Designing a minibinder against a WbuC family cupin

The target was a WbuC family cupin fold metalloprotein from Victivallis, possibly a single domain of the full protein. The binder was a miniprotein of 69 residues.

Target sequence: MKTVDNAKIAELLKEAAASPRRRTHFNLHESTDDPTNRLLVVCQPDTVIAPHRHMTKWELFTILEGKIAAYTYDDDGNVQEKVILGEDAKIVEIPAAVWHNFVALTPACAMEVKYGPYAPLTAEEKAPFTGVLPE

Starting binder sequence: NYGGGVETEEQKPMRKILEKIARLIMPVIVAEYRREKGVPMTPKEYRLMFRAVFAVLLDEFLYPNEPAV

Predicted complex (target, then binder):
Amino acid sequence: MKTVDNAKIAELLKEAAASPRRRTHFNLHESTDDPTNRLLVVCQPDTVIAPHRHMTKWELFTILEGKIAAYTYDDDGNVQEKVILGEDAKIVEIPAAVWHNFVALTPACAMEVKYGPYAPLTAEEKAPFTGVLPE
Amino acid sequence: NYGGGVETEEQKPMRKILEKIARLIMPVIVAEYRREKGVPMTPKEYRLMFRAVFAVLLDEFLYPNEPAV
Repeated sequence: MKTVDNAKIAELLKEAAASPRRRTHFNLHESTDDPTNRLLVVCQPDTVIAPHRHMTKWELFTILEGKIAAYTYDDDGNVQEKVILGEDAKIVEIPAAVWHNFVALTPACAMEVKYGPYAPLTAEEKAPFTGVLPE
Repeated sequence: NYGGGVETEEQKPMRKILEKIARLIMPVIVAEYRREKGVPMTPKEYRLMFRAVFAVLLDEFLYPNEPAV
């Protein structure tokens, strides 16, 4: 049995604040070969997550601490949808091939579940536009 | 195993190089912004754009094997 308690989340929030990317993650999956990626994503209000898509992978993003704005985009970089996790909803599913990013509104921790083994983003999966930036 | 919040001593030289690269890219971005928008980039916009450029460089070169969100 593997667990994450409030003390662990607090520790991860401090690690995110100390990191160059202003974020960290904590893997629940055993290896990158696991057919289902399961991890905590932990960020700060100034964390920048570049817009991207996963051509073959859906993902679930569930808020555990704080608030995160989730954005989707069309191919021109216009915002299509916005949801504030921790305010409007607790869970968002991002379908495969949808441009998206996240902006933390507070120090925040979310659980991510993603289909398939880890694969790095391809060139076509990286957005040619900037997306919404933190305030 | 590496979820790495805290920067290691081995990572520090690369982070510093990437930060310098981001600073070297910024004049090109500032010039394009002025050309396209017709006005100078504000100091706030500069800081936000720098963070975006630096985040991309960090993802590409310091954290290439970490999951995308």

The site on the target spanned strand residues such as R23, H25, V41, H100 and F102, along with loops bearing P20, R21, V48, H52, Y118 and L133 to E135. In the starting design, the binder met it with two helices and both terminal loops. All structures and outcomes here were computed, and none was checked by experiment. Each design was made from the best design so far and compared with it, and only predicted gains were carried forward.

Introduced into the starting design, L48K/V69A produced a predicted gain in binding. In the binder's second helix, L48 had only grazed the target's C-terminal end, whereas lysine lay against target L133 and formed a salt bridge with E135. Binder R51 also gained a hydrogen bond to that glutamate's backbone. At the binder's tip, alanine gave up valine's contacts with target V41 and F61, kept I49, F102 and the backbone hydrogen bond to H100, and added one to H52. Either edit could have helped, and both were carried forward.

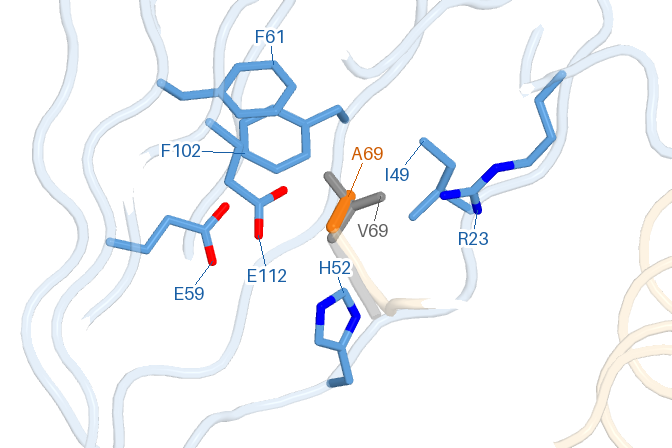
V69A near target I49, H52 and F102, with the old side chain gray, the new one orange and target residues blue. Throughout, dashed lines are the polar contacts of just the one model drawn; only those that persist from model to model count as bonds in the text.

The Y2Q/R15P/R51Q variant showed poorer binding in the prediction. Q51 lost the hydrogen bond to the backbone of target E135, and Q2 lost tyrosine's faint contacts. P15 still touched target P20, but binder E7 no longer did. Proline may have distorted the first helix, though the shorter reach at 51 was also a plausible cause.

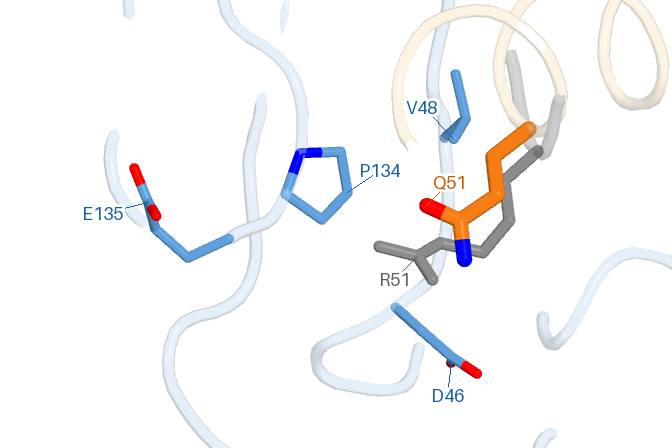
R51Q near target D46, V48, P134 and E135.

The L58E/A69V variant showed essentially unchanged predicted binding. Glutamate in the second helix kept little of leucine's contact with target P20 and R21. Valine regained target V41 and F61 but lost I49 and the bond to H52. New contacts from binder N1 and G5 to target N27 and S19 may have offset the losses.

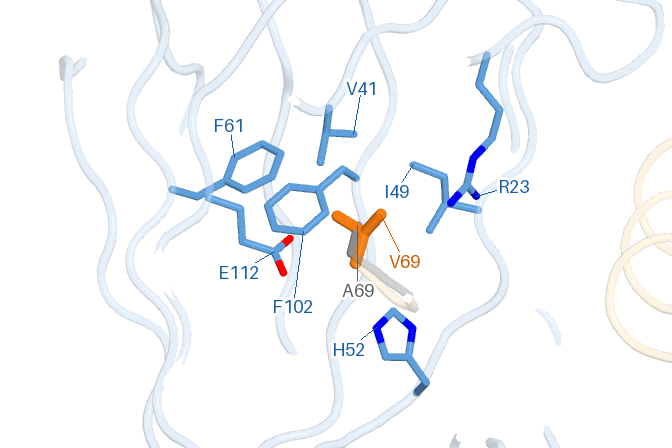
A69V near target V41, I49, F61 and F102.

With P64F/P67N, affinity was predicted to decrease. Binder P67 had rested against target H25 and L39, with a backbone hydrogen bond to R23. Neither new residue held a lasting contact, and the salt bridge from binder K48 to target E135 also disappeared. Removing two prolines probably loosened the C-terminal tail.

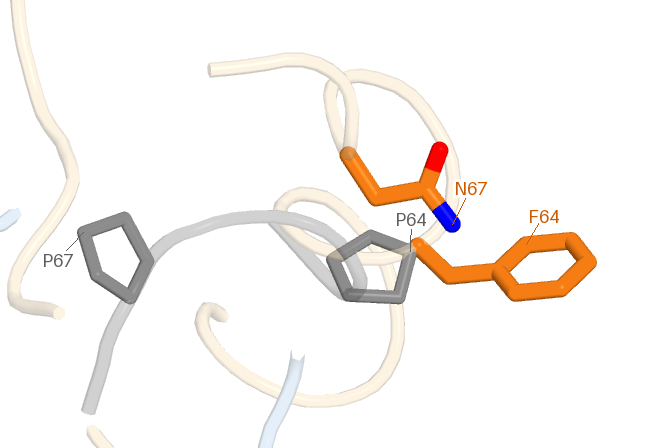
P67N and P64F, with the old binder laid onto the new pose and no target residue close enough to draw.

One would have expected the D59Q/A68K variant to bind more weakly than the best design so far. Glutamine reduced the second helix's salt bridge with target R21 to a neutral hydrogen bond. In the tail, K68 kept target H52 and L121 and added A50, while its backbone bond moved from K114 to R23. Removing a negative charge and adding a positive one may have been a poor match for these arginines.

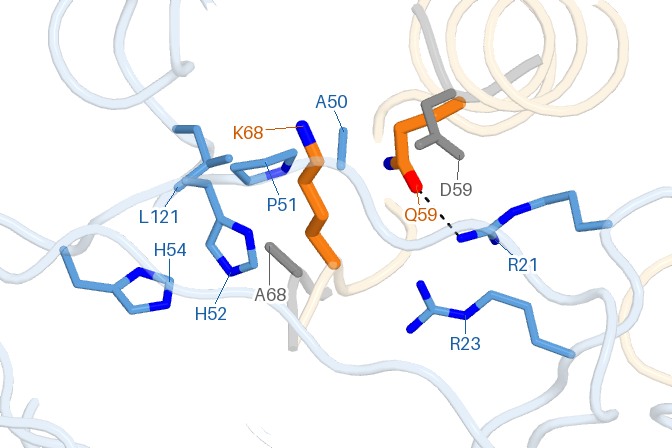
A68K and D59Q near target R21, R23, H52 and L121.

Introduced into the best design so far, R51L/Y63D produced a large loss in predicted binding. The binder could no longer be placed reliably, so no new contacts could be read. Leucine lacked the side-chain donors with which arginine could bond to the backbone of target E135, and aspartate lacked the ring that had lain against target R21.

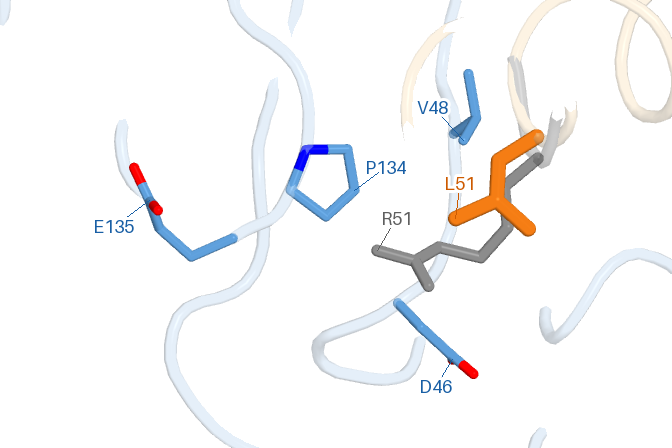
R51L near target D46, V48, P134 and E135.

The K48A/A69G variant showed poorer modelled binding. A48 still touched target L133 but could not form the salt bridge with E135. G69 kept the backbone bonds to target H52 and H100 but lost the nonpolar contacts with I49 and F102. Both edits removed something from the interface, so the cost could not be assigned to one.

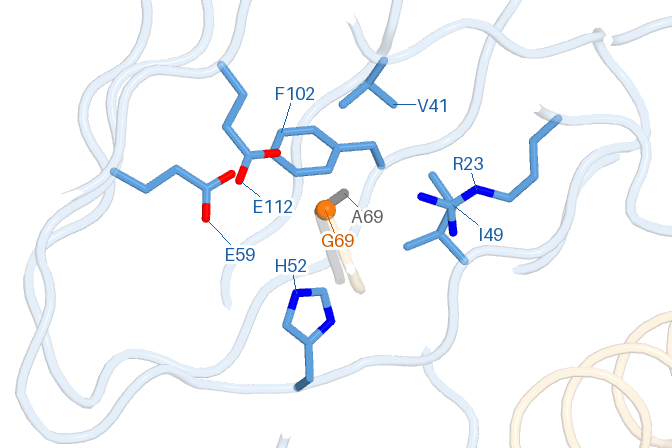
A69G near target I49, H52 and F102.

The K48I/L58Y variant showed sharply reduced predicted binding, with no dependable placement on the target. Isoleucine removed the charge facing target E135. Since earlier designs had docked with leucine or alanine at 48, the bulk of Y58 beside target P20 and R21 may also have contributed.

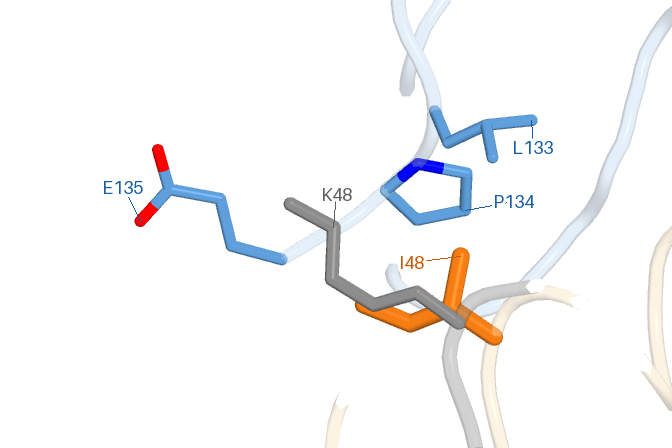
K48I near target L133, P134 and E135.

With G3Q/Y63R, affinity was predicted to fall steeply, and the binding arrangement became uncertain. Binder G3 had made backbone hydrogen bonds with the target strand at T24 and H25, possibly helped by glycine's flexibility. Arginine at 63 would have put a positive charge beside target R21. Both designs that replaced Y63 had fared very badly, though each carried a second edit.

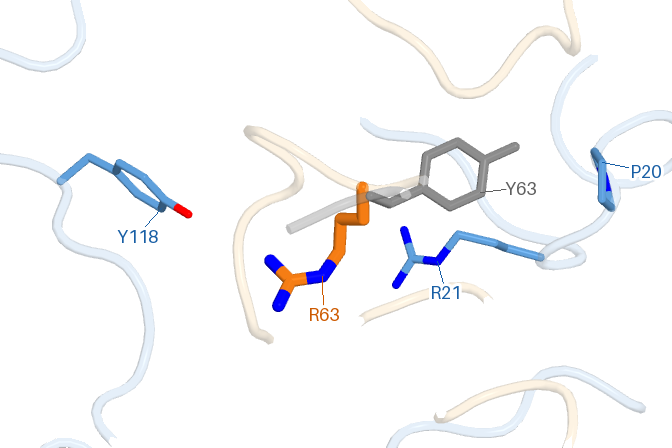
Y63R near target P20, R21 and Y118.

One would have expected the K44H/A52Y variant to bind more tightly than the best design so far. In the second helix, H44 replaced a salt bridge to target E135 with a hydrogen bond and close contact. A52 had touched only target L133, while tyrosine also reached V48 and T130, plausibly covering more nonpolar surface. Binder R51 gained contact with target D46 and a bond to the backbone of P134. Both edits were carried forward.

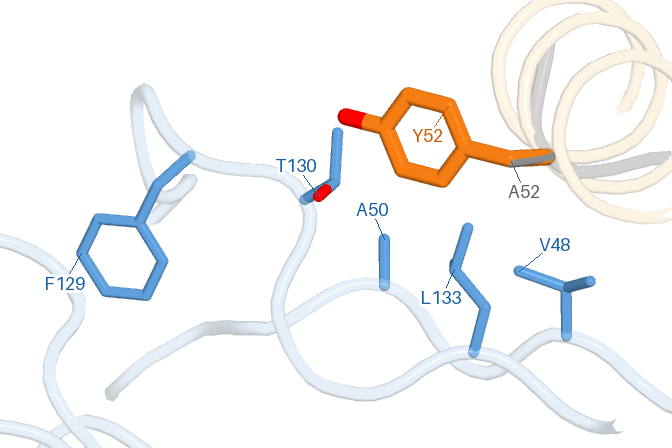
A52Y near target V48, T130 and L133.

Introduced into the best design so far, Y52K/A55R/E60Q produced a large predicted loss in binding and left the binder without a credible position. The edits put long, charged side chains where binder Y52 and A55 had met the nonpolar patch around target V48. They also removed the charge behind the salt bridge to target K126. Any of these could have unseated the second helix.

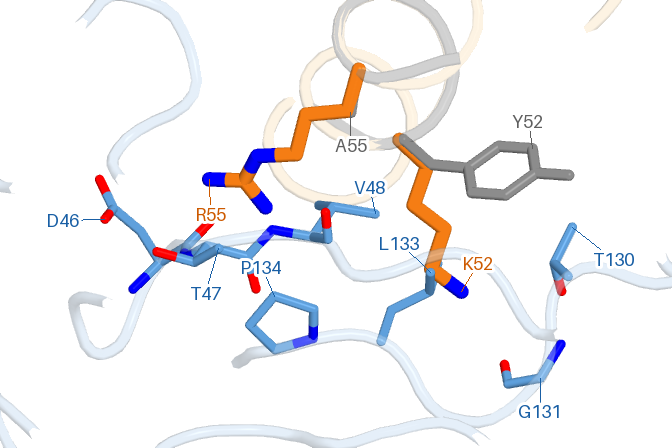
Y52K and A55R near target V48, T130 and L133, with the variant laid onto the earlier design's pose.

The Y2D/E66D variant showed about the same computed binding. In the tail, E66 had hydrogen bonded to target H25. The shorter aspartate lay against H25 and R21, formed a salt bridge with R21 and made a backbone bond to Y118. D2 remained marginal, and binder N1 and G3 lost interactions with target N27 and H25, perhaps cancelling those additions.

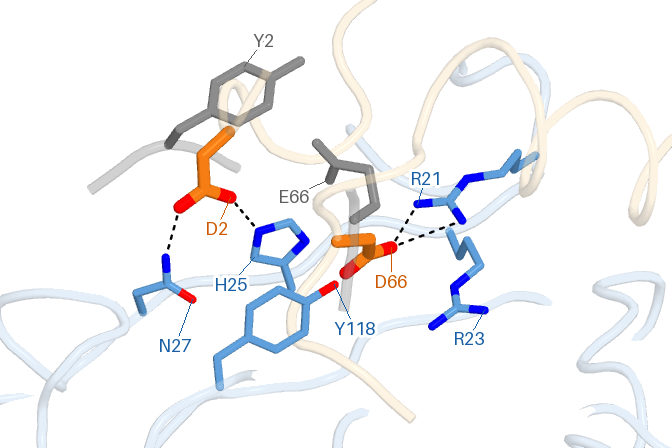
E66D and Y2D near target R21, H25 and Y118.

The Y2E/L58M/E66D variant showed improved predicted binding. D66 again paired with target R21 and bonded to Y118, and M58 kept leucine's contacts with target P20 and R21. E2 sat near the like charge of target E15, hardly an obvious benefit, and binder A69 lost a backbone bond to target H54. Flexible methionine may have fitted better, but the contacts did not explain why this design outdid the previous one. All three edits were carried forward.

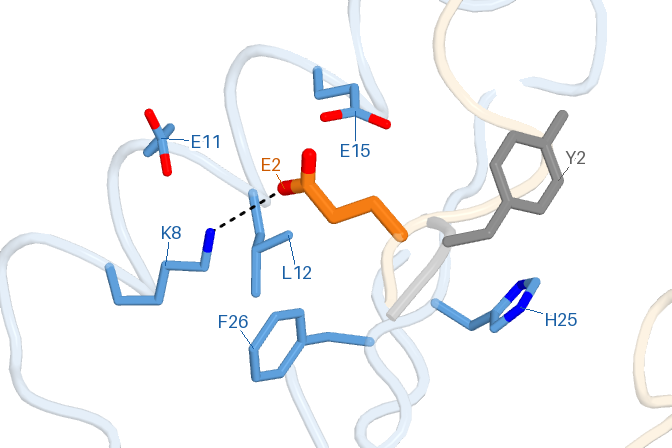
Y2E near target E11, E15 and H25.

With E2R/G3S, affinity was predicted to stay about level. R2 removed the like-charge approach to target E15 without finding a stable partner. S3 exchanged glycine's backbone bonds to target T24 and H25 for a hydrogen bond to E15. The N-terminal loop therefore seemed able to attach in more than one way.

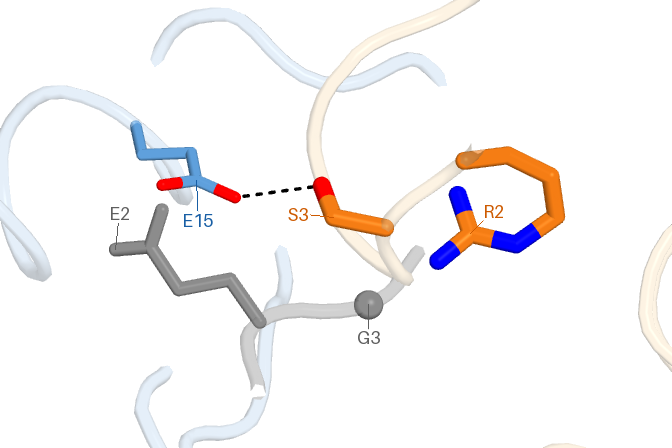
E2R and G3S near target E15, with the old binder laid onto the new pose.

One would have expected the D59F/P64Q variant to bind more weakly than the best design so far. F59 gave up the salt bridge with target R21 for contact with L121, and Q64 gained a backbone bond to Y118. Binder M49, D66 and A68 lost contact with target T130, H25 and H52, respectively, suggesting that both helix and tail had shifted.

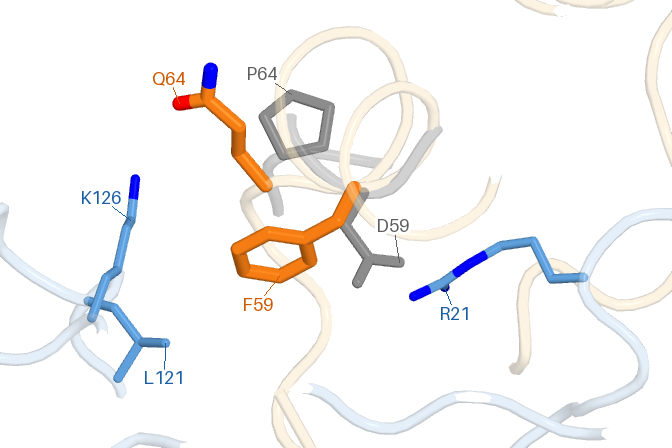
D59F and P64Q near target R21, L121 and K126.

Introduced into the best design so far, G4P/Y52N/A68F produced no clear change in predicted binding. P4 settled against target H25 and binder G5 bonded to target E15, while binder G3 lost its bonds to H25. N52 kept target V48 and L133 but not T130, and F68 touched target H52 and L121 as alanine had. Tyrosine at 52 thus appeared dispensable, at least in this combination.

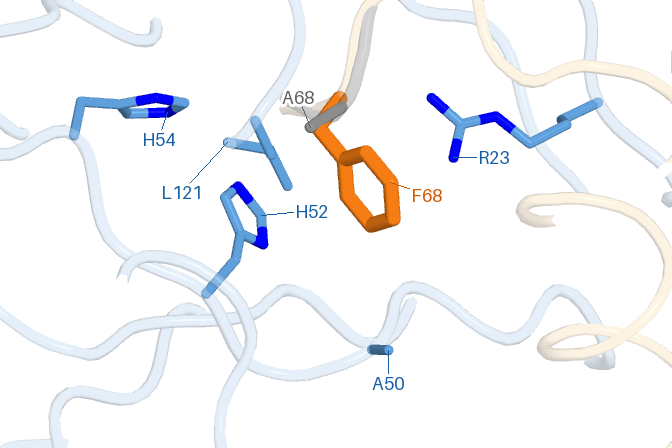
A68F near target H52, H54 and L121.

The R15Y/A69I variant showed poorer predicted binding. Y15 met target P20 as arginine had. I69 added target R23 and F61 but lost the backbone bond to H52, and binder G3 and D66 each lost an interaction with target H25. Isoleucine may have crowded the pocket, although its effect was not isolated.

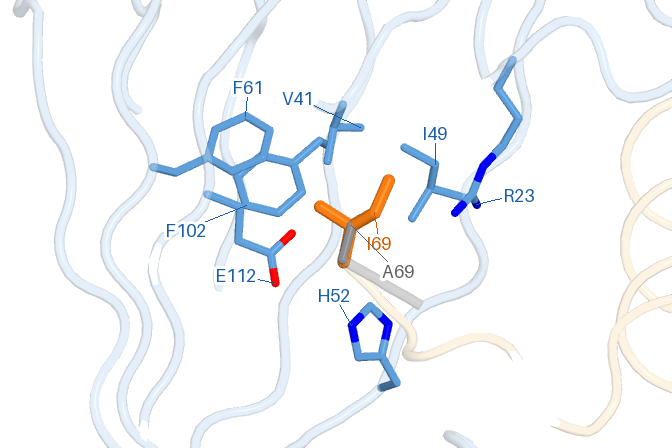
A69I near target R23, V41, I49, F61 and F102.

The D59S/P67Y variant showed roughly unchanged predicted binding. S59 lost the salt bridge to target R21. Y67 left target R23, H25 and L39 for H54, K114, Y118 and A119, and binder A69 gained a backbone bond to target E112. This rearranged tail may have compensated for the missing bridge and for contacts lost by binder D66 and A68.

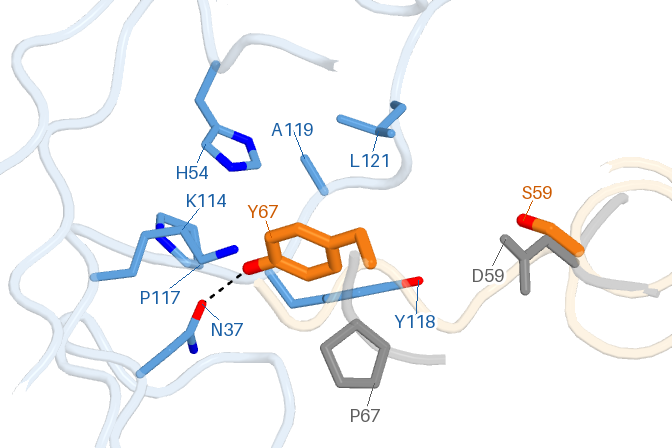
P67Y and D59S near target H54, K114, Y118 and A119.

The best design overall carried Y2E/K44H/L48K/A52Y/L58M/E66D/V69A. It was predicted to bind far better than the start, with a confidently modelled interface.

Final binder sequence: NEGGGVETEEQKPMRKILEKIARLIMPVIVAEYRREKGVPMTPHEYRKMFRYVFAVLMDEFLYPNDPAA

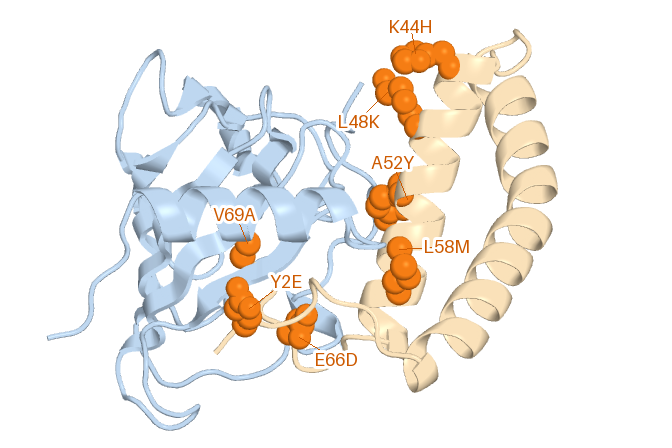
The whole final complex, with the target pale blue, the binder pale orange and side chains that differ from the start as orange spheres.

Because edits always came in groups, the preferences at single positions remained inferences. Along the second helix, the predictions favored hydrogen bond donors at binder 44, 48 and 51 facing the target's E135 end, with positive charge at the latter two. They favored uncharged residues against target V48 and L133, namely tyrosine at 52, where asparagine was tolerated, and alanine at 55. Target P20 and R21 were best served by methionine at binder 58, with tyrosine at 63 and aspartates at 59 and 66 around the arginine, while binder E60 paired with target K126.

In the tail, the predictions favored proline at binder 67 against target H25 and L39, although tyrosine found another seat. They favored alanine at 69, which touched target I49 and F102 while its backbone bonded to H52 and H100, though valine was tolerated. The designs predicted to bind worse cautioned against glycine or isoleucine at that tip, replacing P64, stripping the charge from 48 or 51, tyrosine at 58, and charged residues at 52, 55 or 63.